Biochemist: Our target is a DinB-like domain-containing protein from Chloroflexota, and the binder covers a patch made of helix faces and a neighboring loop. The middle of that patch is greasy, with leucine, isoleucine, phenylalanine and tyrosine. Around it sit many arginines and lysines, and the loop adds some acidic residues. The binder is a 90-residue minibinder that meets this patch mainly with its helices 1 and 4. Here are the two chains.

Target: MTSRKQAILDRLAESRTYLDQVLDQVGDRWEQQVYSDGLGWTVRQLVAHLADAERGHYLQVTNIAEGKDLIPEDFDVERYNKRVTEKTADVTPTQAREQLATYRQQLNDWLAQLDEAKLDQKGRHASLQIMTVEQILGILSAHEHTHAADIAKALNITL

Starting binder: MSFEEVKKEVFERKEGGIAYVIDKYAKGEKRKVLKKYLNELKKSKTEEEFREIAKKWLKYAKENKGEQWEWVFSQFVDDVLDEYKEEKAQ

Predicted structure:
């Protein structure tokens, strides 16, 4: 039977492989818009968001696993994402992909050492829902996959 | 609205959540210093003064409590600054 940690690592690897395959096909279209609503992210802006989300989820799960629940009830994820978009205006595609890789390695290293019982610790996710560490890591991989699929659709990429 | 008025409105809505985190998860001198800076932010009158105090608060939080503390506190700081920026744009 595959351990719970191995199942999480496998899903994270799967979503990252898919994202990287899509991004390898972007060519020079990094400023093409993926979404027409919300913040109107281009491919580059969306990848910068994914890099920030990776870091944010890492900080959330590491603190929750230590019994610390730091996200306040009034956290505004939409305002936060707008700030990230503004602060990453000059981030290049290469920089964003390197950040994604660096943060993923950090997460994988931490998860490999985590006591499996800690996967059941609960805290507030940035969406304000109370979730276990395991559930938050599931959201991370699902969120990444969904955005990768949206990029592929917007750019007519078929893998 | 002035900077001080915008700041006061944000504090009325959001200070409690920040204070709760400090009270629950910080102890001793670290709690005292974090609360001292929060009070200084509350009493500040200008954007420049607020930004200077915020810089010290965030640095202390990162160095003494860690990166997520800085991250959470920075969102509170940015709520004040962004709401004032939005007010000026009207």
């Amino acid at each position: 039977m595959t351990s719970r940690k191995q199942a999480i690592l496998d899903r994270l690897a799967e979503s990252r492989t898919y994202l990287d395959q899509v991004l390898d096909q972007v060519g020079d279209r990094w400023e093409q818009q993926v979404y027409s609503d919300g913040l109107g992210w281009t491919v580059r802006q969306l990848v910068a968001h994914l890099a920030d989300a990776e870091r944010g989820h890492y900080l959330q799960v590491t603190n929750i696993a230590e019994g610390k629940d730091l996200i306040p009830e009034d956290f505004d994820v939409e305002r936060y994402n707008k700030r990230v978009t503004e602060k990453t205006a000059d981030v290049t595609p290469t920089q964003a992909r390197e950040q994604l890789a660096t943060y993923r390695q950090q997460l994988n290293d931490w998860l490999a050492q985590l006591d499996e019982a800690k996967l059941d610790q609960k805290g507030r996710h940035a969406s304000l829902q109370i979730m276990t560490v395991e559930q938050i890591l599931g959201i991370l991989s699902a969120h990444e996959h969904t955005h990768a699929a949206d990029i592929a659709k917007a750019l007519n990429i078929t893998l | 609205m002035s900077f001080e008025e915008v700041k006061k409105e944000v504090f009325e809505r959001k200070e409690g959540g920040i204070a709760y985190v400090i009270d629950k998860y910080a102890k001793g001198e670290k709690r005292k210093v974090l609360k001292k800076y929060l009070n200084e932010l509350k009493k500040s009158k200008t954007e420049e003064e607020f930004r200077e105090i915020a810089k010290k608060w965030l640095k202390y939080a990162k160095e003494n409590k860690g990166e997520q503390w800085e991250w959470v506190f920075s969102q509170f700081v940015d709520d004040v600054l962004d709401e004032y920026k939005e007010e000026k744009a009207q």

Structural biologist: One caution first: every structure and every binding effect we discuss is a model's prediction, and experiments could come out differently. The starting binder is our first baseline, and a swap is carried forward only if its round beats the baseline.

Biochemist: Start with helix 4, with tryptophan 71 to tyrosine and glutamate 83 to glutamine. Is this double variant worth pursuing for binding?

Structural biologist: No, it is predicted to bind far worse, so the baseline stays. In the baseline, the binder's Trp71 packs on the target's Ile71, Phe75 and Tyr80 and hydrogen-bonds to Tyr80, while Glu83 forms a salt bridge with the target's Arg79. With both swaps, the model no longer places either side chain with confidence. Tyrosine is a smaller aromatic and glutamine has no charge, so either change could plausibly hurt.

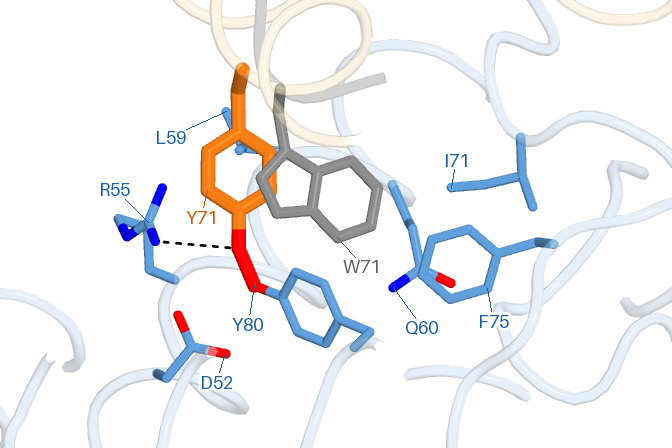
Tryptophan 71 to tyrosine on the binder, old side chain in gray and new in orange, with the target's Ile71, Phe75 and Tyr80 among the residues in blue. Each close-up shows one of several predicted models, with close polar atoms joined by dashes; the text follows the consensus of the predictions, so the two can differ.

Biochemist: Next, arginine 13 to glutamine on helix 1, with glutamine 68 to asparagine on helix 4. Could the pair cost the binder some of its grip on the target?

Structural biologist: Yes, the predicted grip loosens by a large margin, and the baseline holds. Arg13 has only a marginal contact with the target's Asp74. Gln68 does more: it packs on the target's Leu59, Asn63 and Leu70 and hydrogen-bonds to Asn63. The variant has no reliable placement for either new residue. Asparagine keeps the amide but is shorter, so it may not reach as well, though the round can't separate the two swaps.

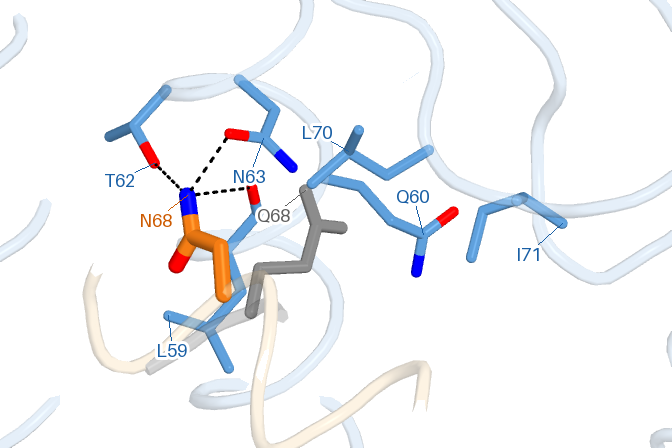
Glutamine 68 to asparagine on the binder, with the target's Leu59, Asn63 and Leu70 among the residues drawn.

Biochemist: Now two acidic residues on helix 4: glutamate 67 to isoleucine and aspartate 79 to glutamine. Is binding better after that, or not?

Structural biologist: Not. It's far worse in the predictions, and neither swap is kept. Glu67 packs on the target's Leu59 and forms a salt bridge with Arg55, and Asp79 forms salt bridges with the target's Arg79 and Arg83. Both swaps remove a negative charge that faces arginine, which probably matters, but the variant's own contacts are too uncertain to read.

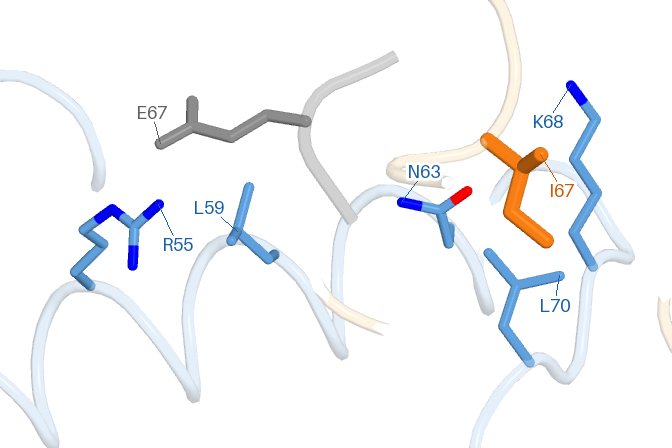
Glutamate 67 to isoleucine on the binder, laid onto the earlier design's pose, with the target's Arg55 and Leu59 among the residues drawn.

Biochemist: Stay on that stretch of helix 4, with aspartate 78 to serine and aspartate 79 to glutamate. In what direction, if any, would this move binding to the target?

Structural biologist: Downward, and by a lot, according to the model. The baseline is unchanged. Asp78 packs on the target's Arg83, its backbone hydrogen-bonds to that arginine, and its side chain forms a salt bridge with Lys87. Serine can't supply that charge. Glutamate 79 does keep its charge, only on a longer side chain, so the loss at 78 is the easier suspect. With neither residue confidently placed, it stays a suspicion.

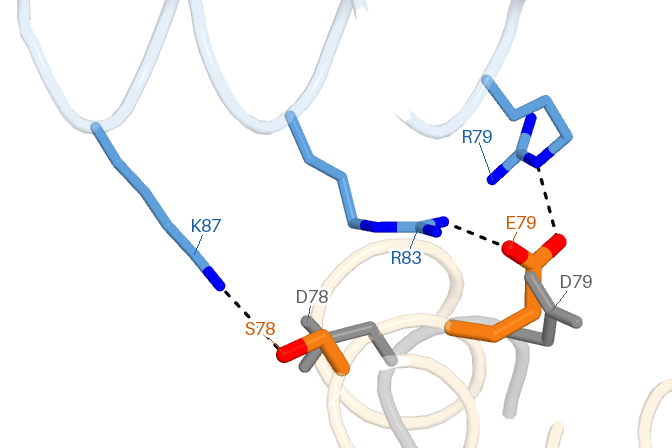
Aspartate 78 to serine and aspartate 79 to glutamate on the binder, with the target's Arg79, Arg83 and Lys87.

Biochemist: Valine 21 to isoleucine on helix 1, plus glutamate 83 to lysine on helix 4. Is this one worth pursuing?

Structural biologist: No, it is predicted to bind worse, a plain loss, so both swaps are dropped. Isoleucine 21 still packs on the target's Leu70, just as valine did. Lysine 83 finds no lasting partner, whereas Glu83 had a salt bridge with the target's Arg79. The binder's Glu86 also loses its salt bridge with Arg79, and Trp71 picks up a contact with Gln60. Putting a positive charge near an arginine is the likelier fault.

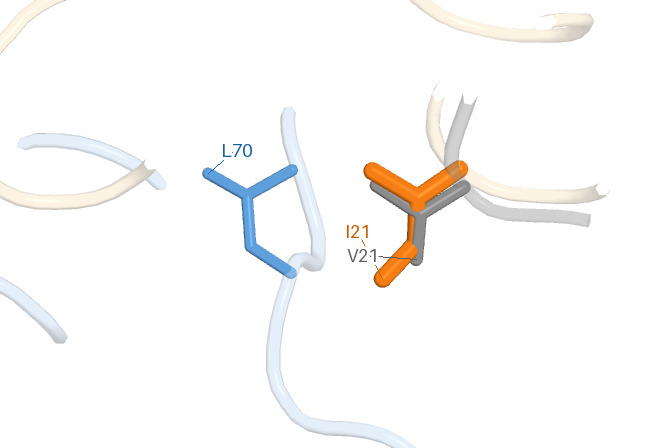
Valine 21 to isoleucine on the binder, with the target's Leu70.

Biochemist: Tyrosine 25 to leucine on helix 1, with glutamine 68 to histidine on helix 4. Could that cost the binder some grip?

Structural biologist: Yes, the modelled grip loosens greatly, and the baseline stands. Tyr25 packs on the target's Lys68, Asp69 and Leu70, and its side chain hydrogen-bonds to the backbone of Asp69. Leucine can pack but can't make that hydrogen bond. Gln68 is again the residue touching Leu59, Asn63 and Leu70. Neither replacement is placed with confidence, so the blame can't be divided.

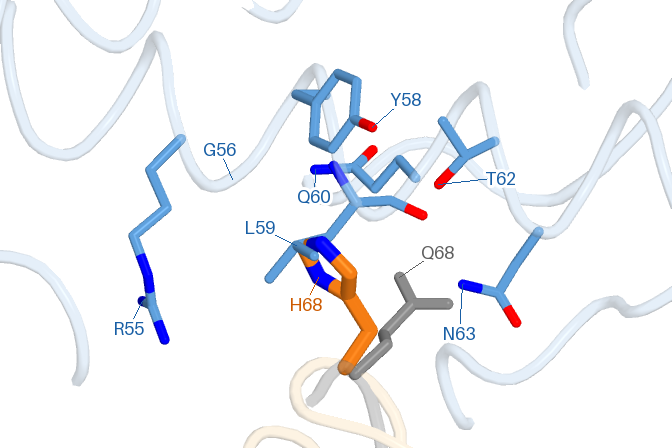
Glutamine 68 to histidine on the binder, laid onto the earlier design's pose, with the target's Leu59, Thr62 and Asn63 among the residues drawn.

Biochemist: A gentler change at the same place: tyrosine 25 to phenylalanine, together with glutamine 75 to glutamate on helix 4. Is binding better, or not?

Structural biologist: Not. It's predicted to be worse, though not among the heaviest losses, and the baseline remains. Phenylalanine keeps the ring but drops the hydroxyl, so the hydrogen bond to Asp69's backbone has to go. Gln75 packs on the target's Tyr80 and hydrogen-bonds to Arg83. A glutamate there would seem to suit an arginine, yet the model settles on no clear position for it, and the contacts don't explain why.

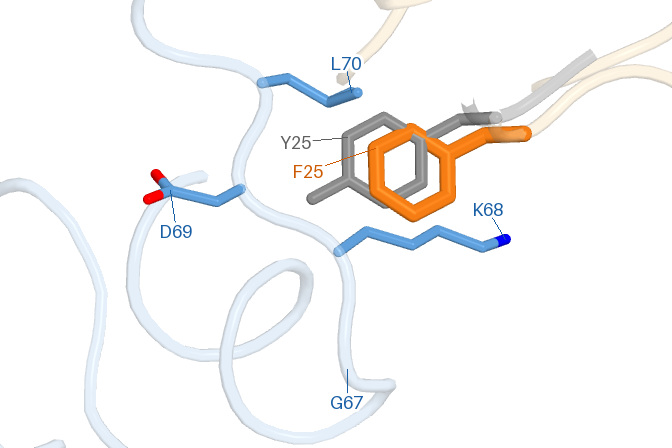
Tyrosine 25 to phenylalanine on the binder, with the target's Lys68, Asp69 and Leu70 among the residues drawn.

Biochemist: Two on helix 1: lysine 14 to glycine and tyrosine 25 to lysine. In what direction would they move binding?

Structural biologist: Sharply downward, by prediction, so nothing is carried forward. Lys14 makes only a slight contact with the target's Asp74 in this baseline, and glycine has no side chain to offer. Lysine 25 would sit where tyrosine met the target's Lys68, and two positive charges there should repel. The model can't place either new residue reliably.

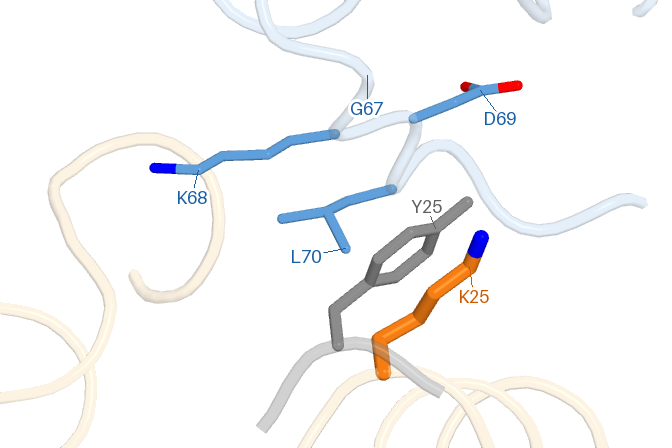
Tyrosine 25 to lysine on the binder, with the target's Lys68, Asp69 and Leu70 among the residues drawn.

Biochemist: Tyrosine 25 to arginine, and glutamate 67 to tyrosine. Worth pursuing for binding?

Structural biologist: No, the model expects it to bind far worse, and the baseline is kept. Arginine 25 brings a positive charge toward the target's Lys68, as lysine did. At 67, tyrosine gives up the negative charge that pairs with the target's Arg55. Charge is a fair explanation for both, but the variant's interface is too uncertain to show which swap weighs more.

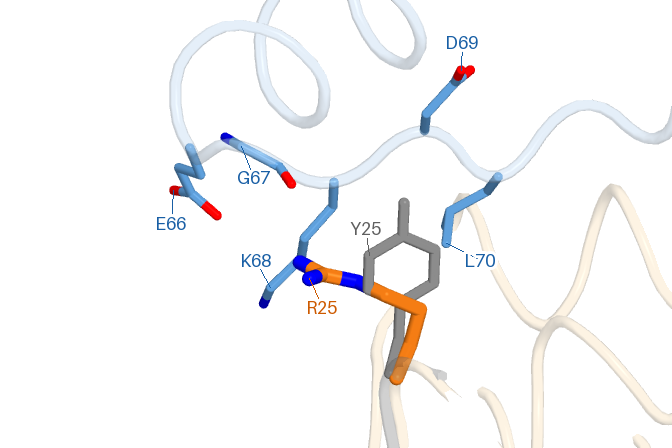
Tyrosine 25 to arginine on the binder, laid onto the earlier design's pose, with the target's Lys68, Asp69 and Leu70 among the residues drawn.

Biochemist: Valine 21 to isoleucine comes back, this time with glutamine 75 to asparagine. Could the pair cost the binder some grip?

Structural biologist: No, the predicted grip tightens, and both swaps go into a new baseline. Isoleucine 21 packs on the target's Leu70, as valine did. Asparagine 75 keeps the hydrogen bond to Arg83 but packs on Phe75 instead of Tyr80. One blemish appears, as the binder's Arg13 now lies close to the target's Arg79, a like charge. The contacts hardly change, so they don't explain the gain. Still, isoleucine 21 succeeding here makes lysine 83 the stronger suspect in its earlier round.

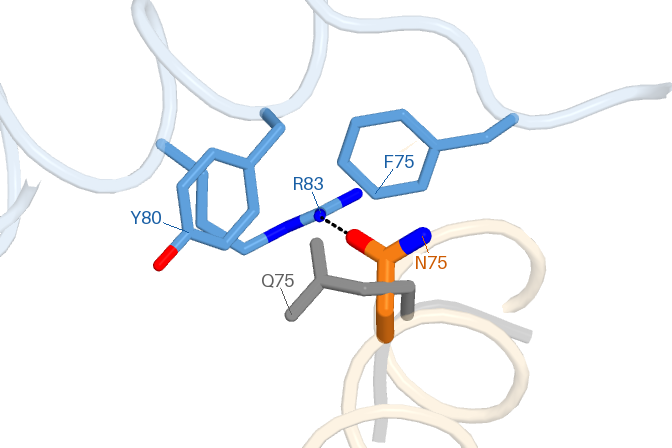
Glutamine 75 to asparagine on the binder, with the target's Phe75, Tyr80 and Arg83.

Biochemist: From that new baseline, tyrosine 25 to aspartate and aspartate 78 to glutamate. Is binding better, or not?

Structural biologist: Better, yes, and by a large predicted margin. Both swaps join the baseline. Aspartate 25 keeps the hydrogen bond to Asp69's backbone and packs on the target's Lys68, where a negative charge should be welcome. Glutamate 78 still packs on Arg83 and pairs with Lys87, though it gives up its salt bridge with Arg83. Elsewhere, the binder's Lys14 gains a salt bridge with the target's Asp74 and a hydrogen bond to its backbone, and Arg13 moves clear of Arg79. Isoleucine 21 shifts from Leu70 to Asp69, and Gln68 loses its hydrogen bond to Asn63. We can't split the credit.

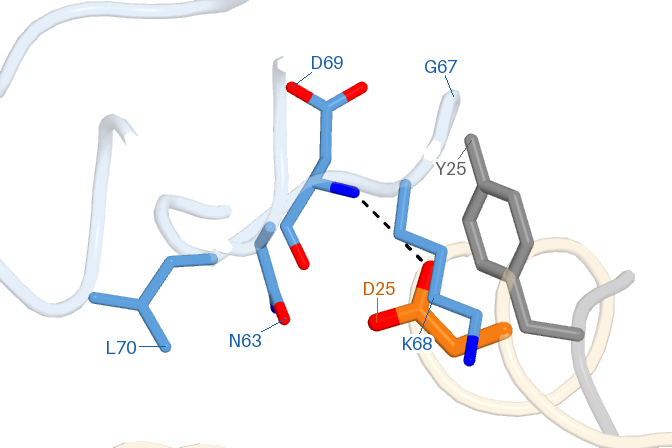
Tyrosine 25 to aspartate on the binder, with the target's Lys68, Asp69 and Leu70 among the residues drawn.

Biochemist: Two leucines on helix 4: glutamate 67 to leucine and asparagine 75 to leucine. In what direction does binding move?

Structural biologist: Far downward in the predictions, and the baseline stays put. Glu67 is still paired with the target's Arg55, and Asn75 packs on Tyr80 and hydrogen-bonds to Arg83. Leucine can do neither polar job, which probably hurts beside two arginines. Neither leucine gets a dependable placement.

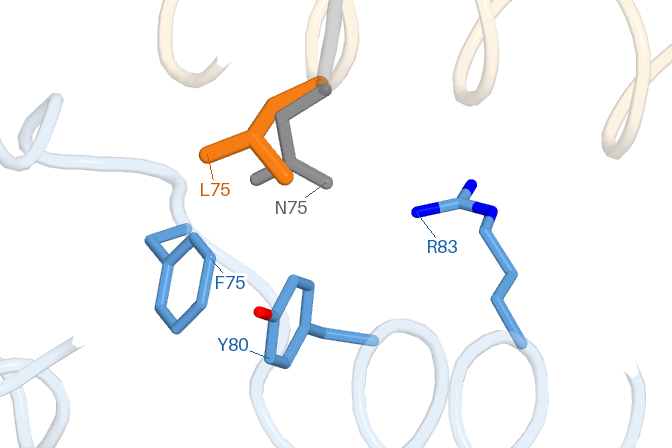
Asparagine 75 to leucine on the binder, with the target's Phe75, Tyr80 and Arg83.

Biochemist: Lysine 14 to arginine, with glutamate 78 to alanine. Is this variant worth pursuing?

Structural biologist: No, it is predicted to bind far worse, so neither swap is kept. Arginine 14 reproduces everything lysine did at the target's Asp74: the salt bridge, the packing and the hydrogen bond to its backbone. Alanine 78 still packs on Arg83 but has no charge to offer Lys87. That points toward position 78 without proving it. The binder's Lys65 also loses its salt bridge with the target's Glu66, and Glu83 no longer packs on Arg79, while isoleucine 21 regains Leu70.

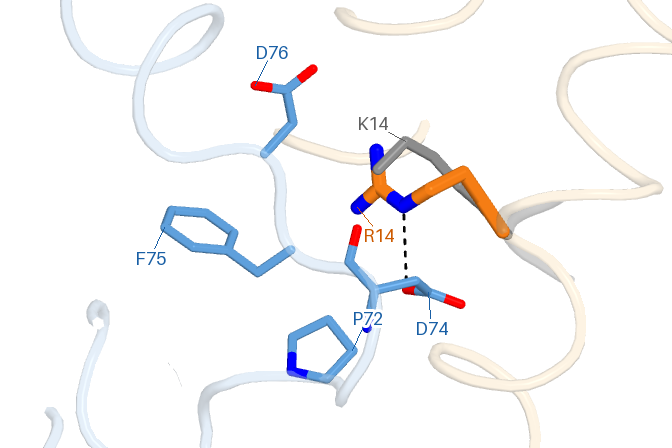
Lysine 14 to arginine on the binder, with the target's Asp74 and Phe75 among the residues drawn.

Biochemist: Isoleucine 21 to methionine, and glutamate 78 back to aspartate. Could that cost the binder some grip?

Structural biologist: Yes, the computed grip loosens a great deal, and the baseline holds. Isoleucine 21 packs on the target's Asp69 and Pro72, and glutamate 78 on Arg83, with a salt bridge to Lys87. Aspartate keeps the charge on a shorter side chain, and methionine is still hydrophobic, so so large a drop is surprising. With both residues poorly placed, the contacts don't explain it.

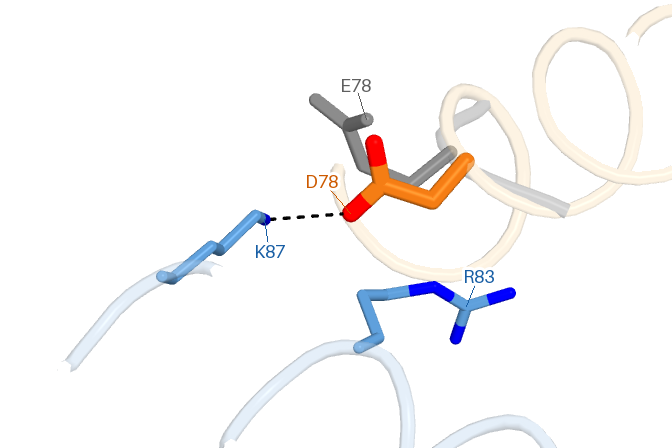
Glutamate 78 to aspartate on the binder, with the target's Arg83 and Lys87.

Biochemist: Helix 1 again: arginine 13 to tyrosine and lysine 24 to tryptophan. Is binding better, or not?

Structural biologist: Not. It's far worse by prediction, and both are dropped. Arg13 still only grazes the target's Asp74. Lys24 packs on Lys68 and Asp69 and forms a salt bridge with Asp69. Tryptophan has no charge to answer that aspartate, a likely part of the loss, though the model places neither aromatic with confidence.

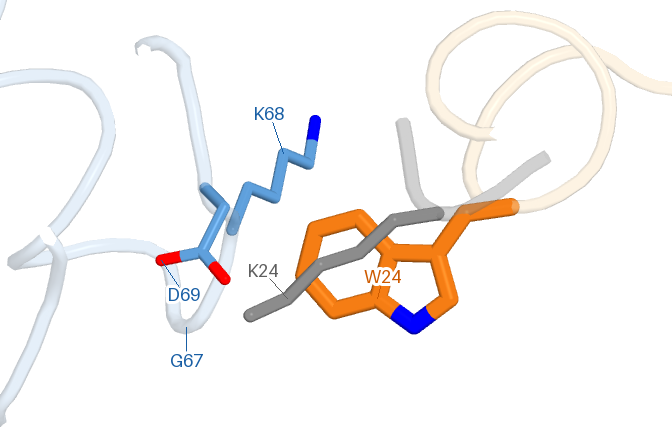
Lysine 24 to tryptophan on the binder, with the target's Gly67, Lys68 and Asp69.

Biochemist: Glutamine 68 to histidine returns, now with aspartate 79 to asparagine. Which way does binding go?

Structural biologist: Downward, with a large predicted loss, so the baseline is unchanged. This time the contacts are readable. Histidine 68 keeps the packing on the target's Leu59 and Asn63 and the hydrogen bond to Thr62, but leaves Leu70. Asparagine 79 has only a hydrogen bond to Arg83 where aspartate had a salt bridge, and losing that charge is a plausible cause. On the binder's other helices, aspartate 25 loses its hydrogen bond to Asp69's backbone, Lys24 its packing on Asp69, and Lys65 its salt bridge with Glu66. New contacts from Trp71 to Gly56 and from Asn75 to Phe75 don't make up for it.

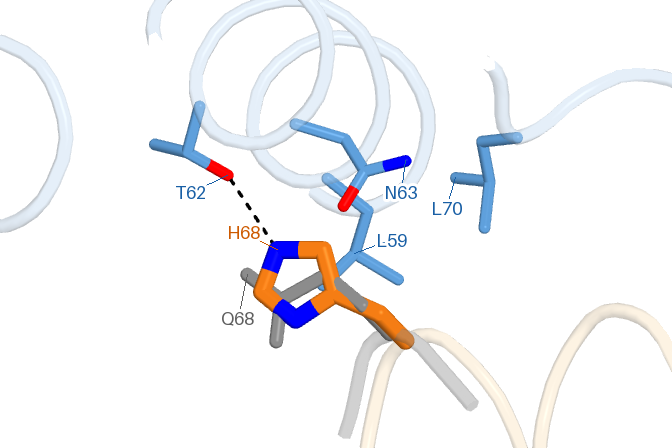
Glutamine 68 to histidine on the binder, with the target's Leu59, Thr62, Asn63 and Leu70.

Biochemist: Tyrosine 20 to arginine on helix 1, with glutamate 86 to alanine on helix 4. Worth pursuing?

Structural biologist: No, it is predicted to bind far worse, and the baseline stands. Tyr20 hydrogen-bonds to the target's Asp69; arginine 20 turns to a salt bridge with Glu73 instead. Glu86 pairs with the target's Arg79 and Lys82, and alanine leaves both unanswered, which is probably costly. Isoleucine 21, Lys24 and Lys65 each lose a contact as well, while Trp71 gains Gly56 and Gln60.

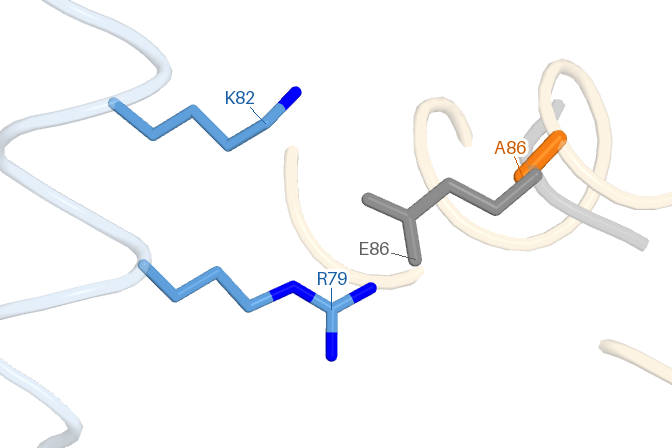
Glutamate 86 to alanine on the binder, with the target's Arg79 and Lys82.

Biochemist: So which design finishes as the best?

Structural biologist: The baseline set by the aspartate 25 and glutamate 78 round. It differs from the start by four swaps: valine 21 to isoleucine, tyrosine 25 to aspartate, glutamine 75 to asparagine and aspartate 78 to glutamate. It is predicted to bind far better than the starting binder, with a confidently modelled interface.

Final binder: MSFEEVKKEVFERKEGGIAYIIDKDAKGEKRKVLKKYLNELKKSKTEEEFREIAKKWLKYAKENKGEQWEWVFSNFVEDVLDEYKEEKAQ

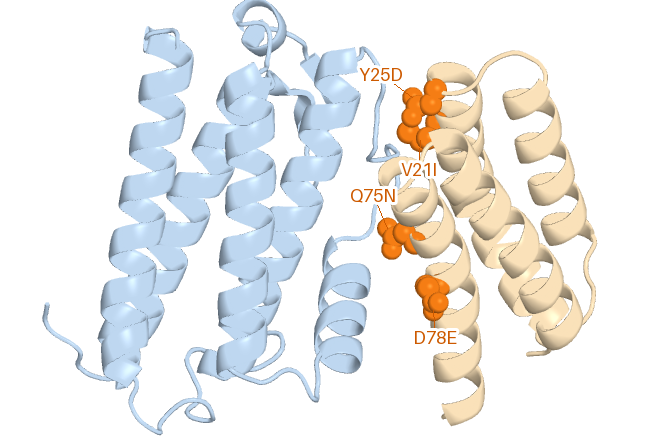
The whole final complex, with the target in pale blue, the binder in pale orange, and the side chains that differ from the start as orange spheres.

Biochemist: What, then, does this target want from a binder?

Structural biologist: Above all, the predictions favor negative charge along helix 4. Glu67 faces the target's Arg55, and glutamate 78, Asp79, Asp82, Glu83 and Glu86 face its Arg79, Lys82, Arg83 and Lys87. Every round that neutralized or reversed one of the charges we tested lost, though always alongside a second swap. Length may matter too: glutamate at 78 and aspartate at 79 are the versions in the best design.

Biochemist: And the rest of the surface?

Structural biologist: At 71, keep the tryptophan over the greasy center, since the one round with tyrosine lost. At 68, keep glutamine; asparagine and histidine both appeared only in losing rounds. At 75, a small polar asparagine is favored over leucine or glutamate. On helix 1, aspartate 25 suits Lys68 and the backbone of Asp69, while leucine, phenylalanine, lysine and arginine all lost there. Lysines 14 and 24 answer the target's acidic Asp74 and Asp69, and isoleucine suits 21. What to avoid is positive charge facing the target's arginines and lysines, and greasy side chains where a charge is needed. As the swaps came in pairs, each of these is a lean, not a proof.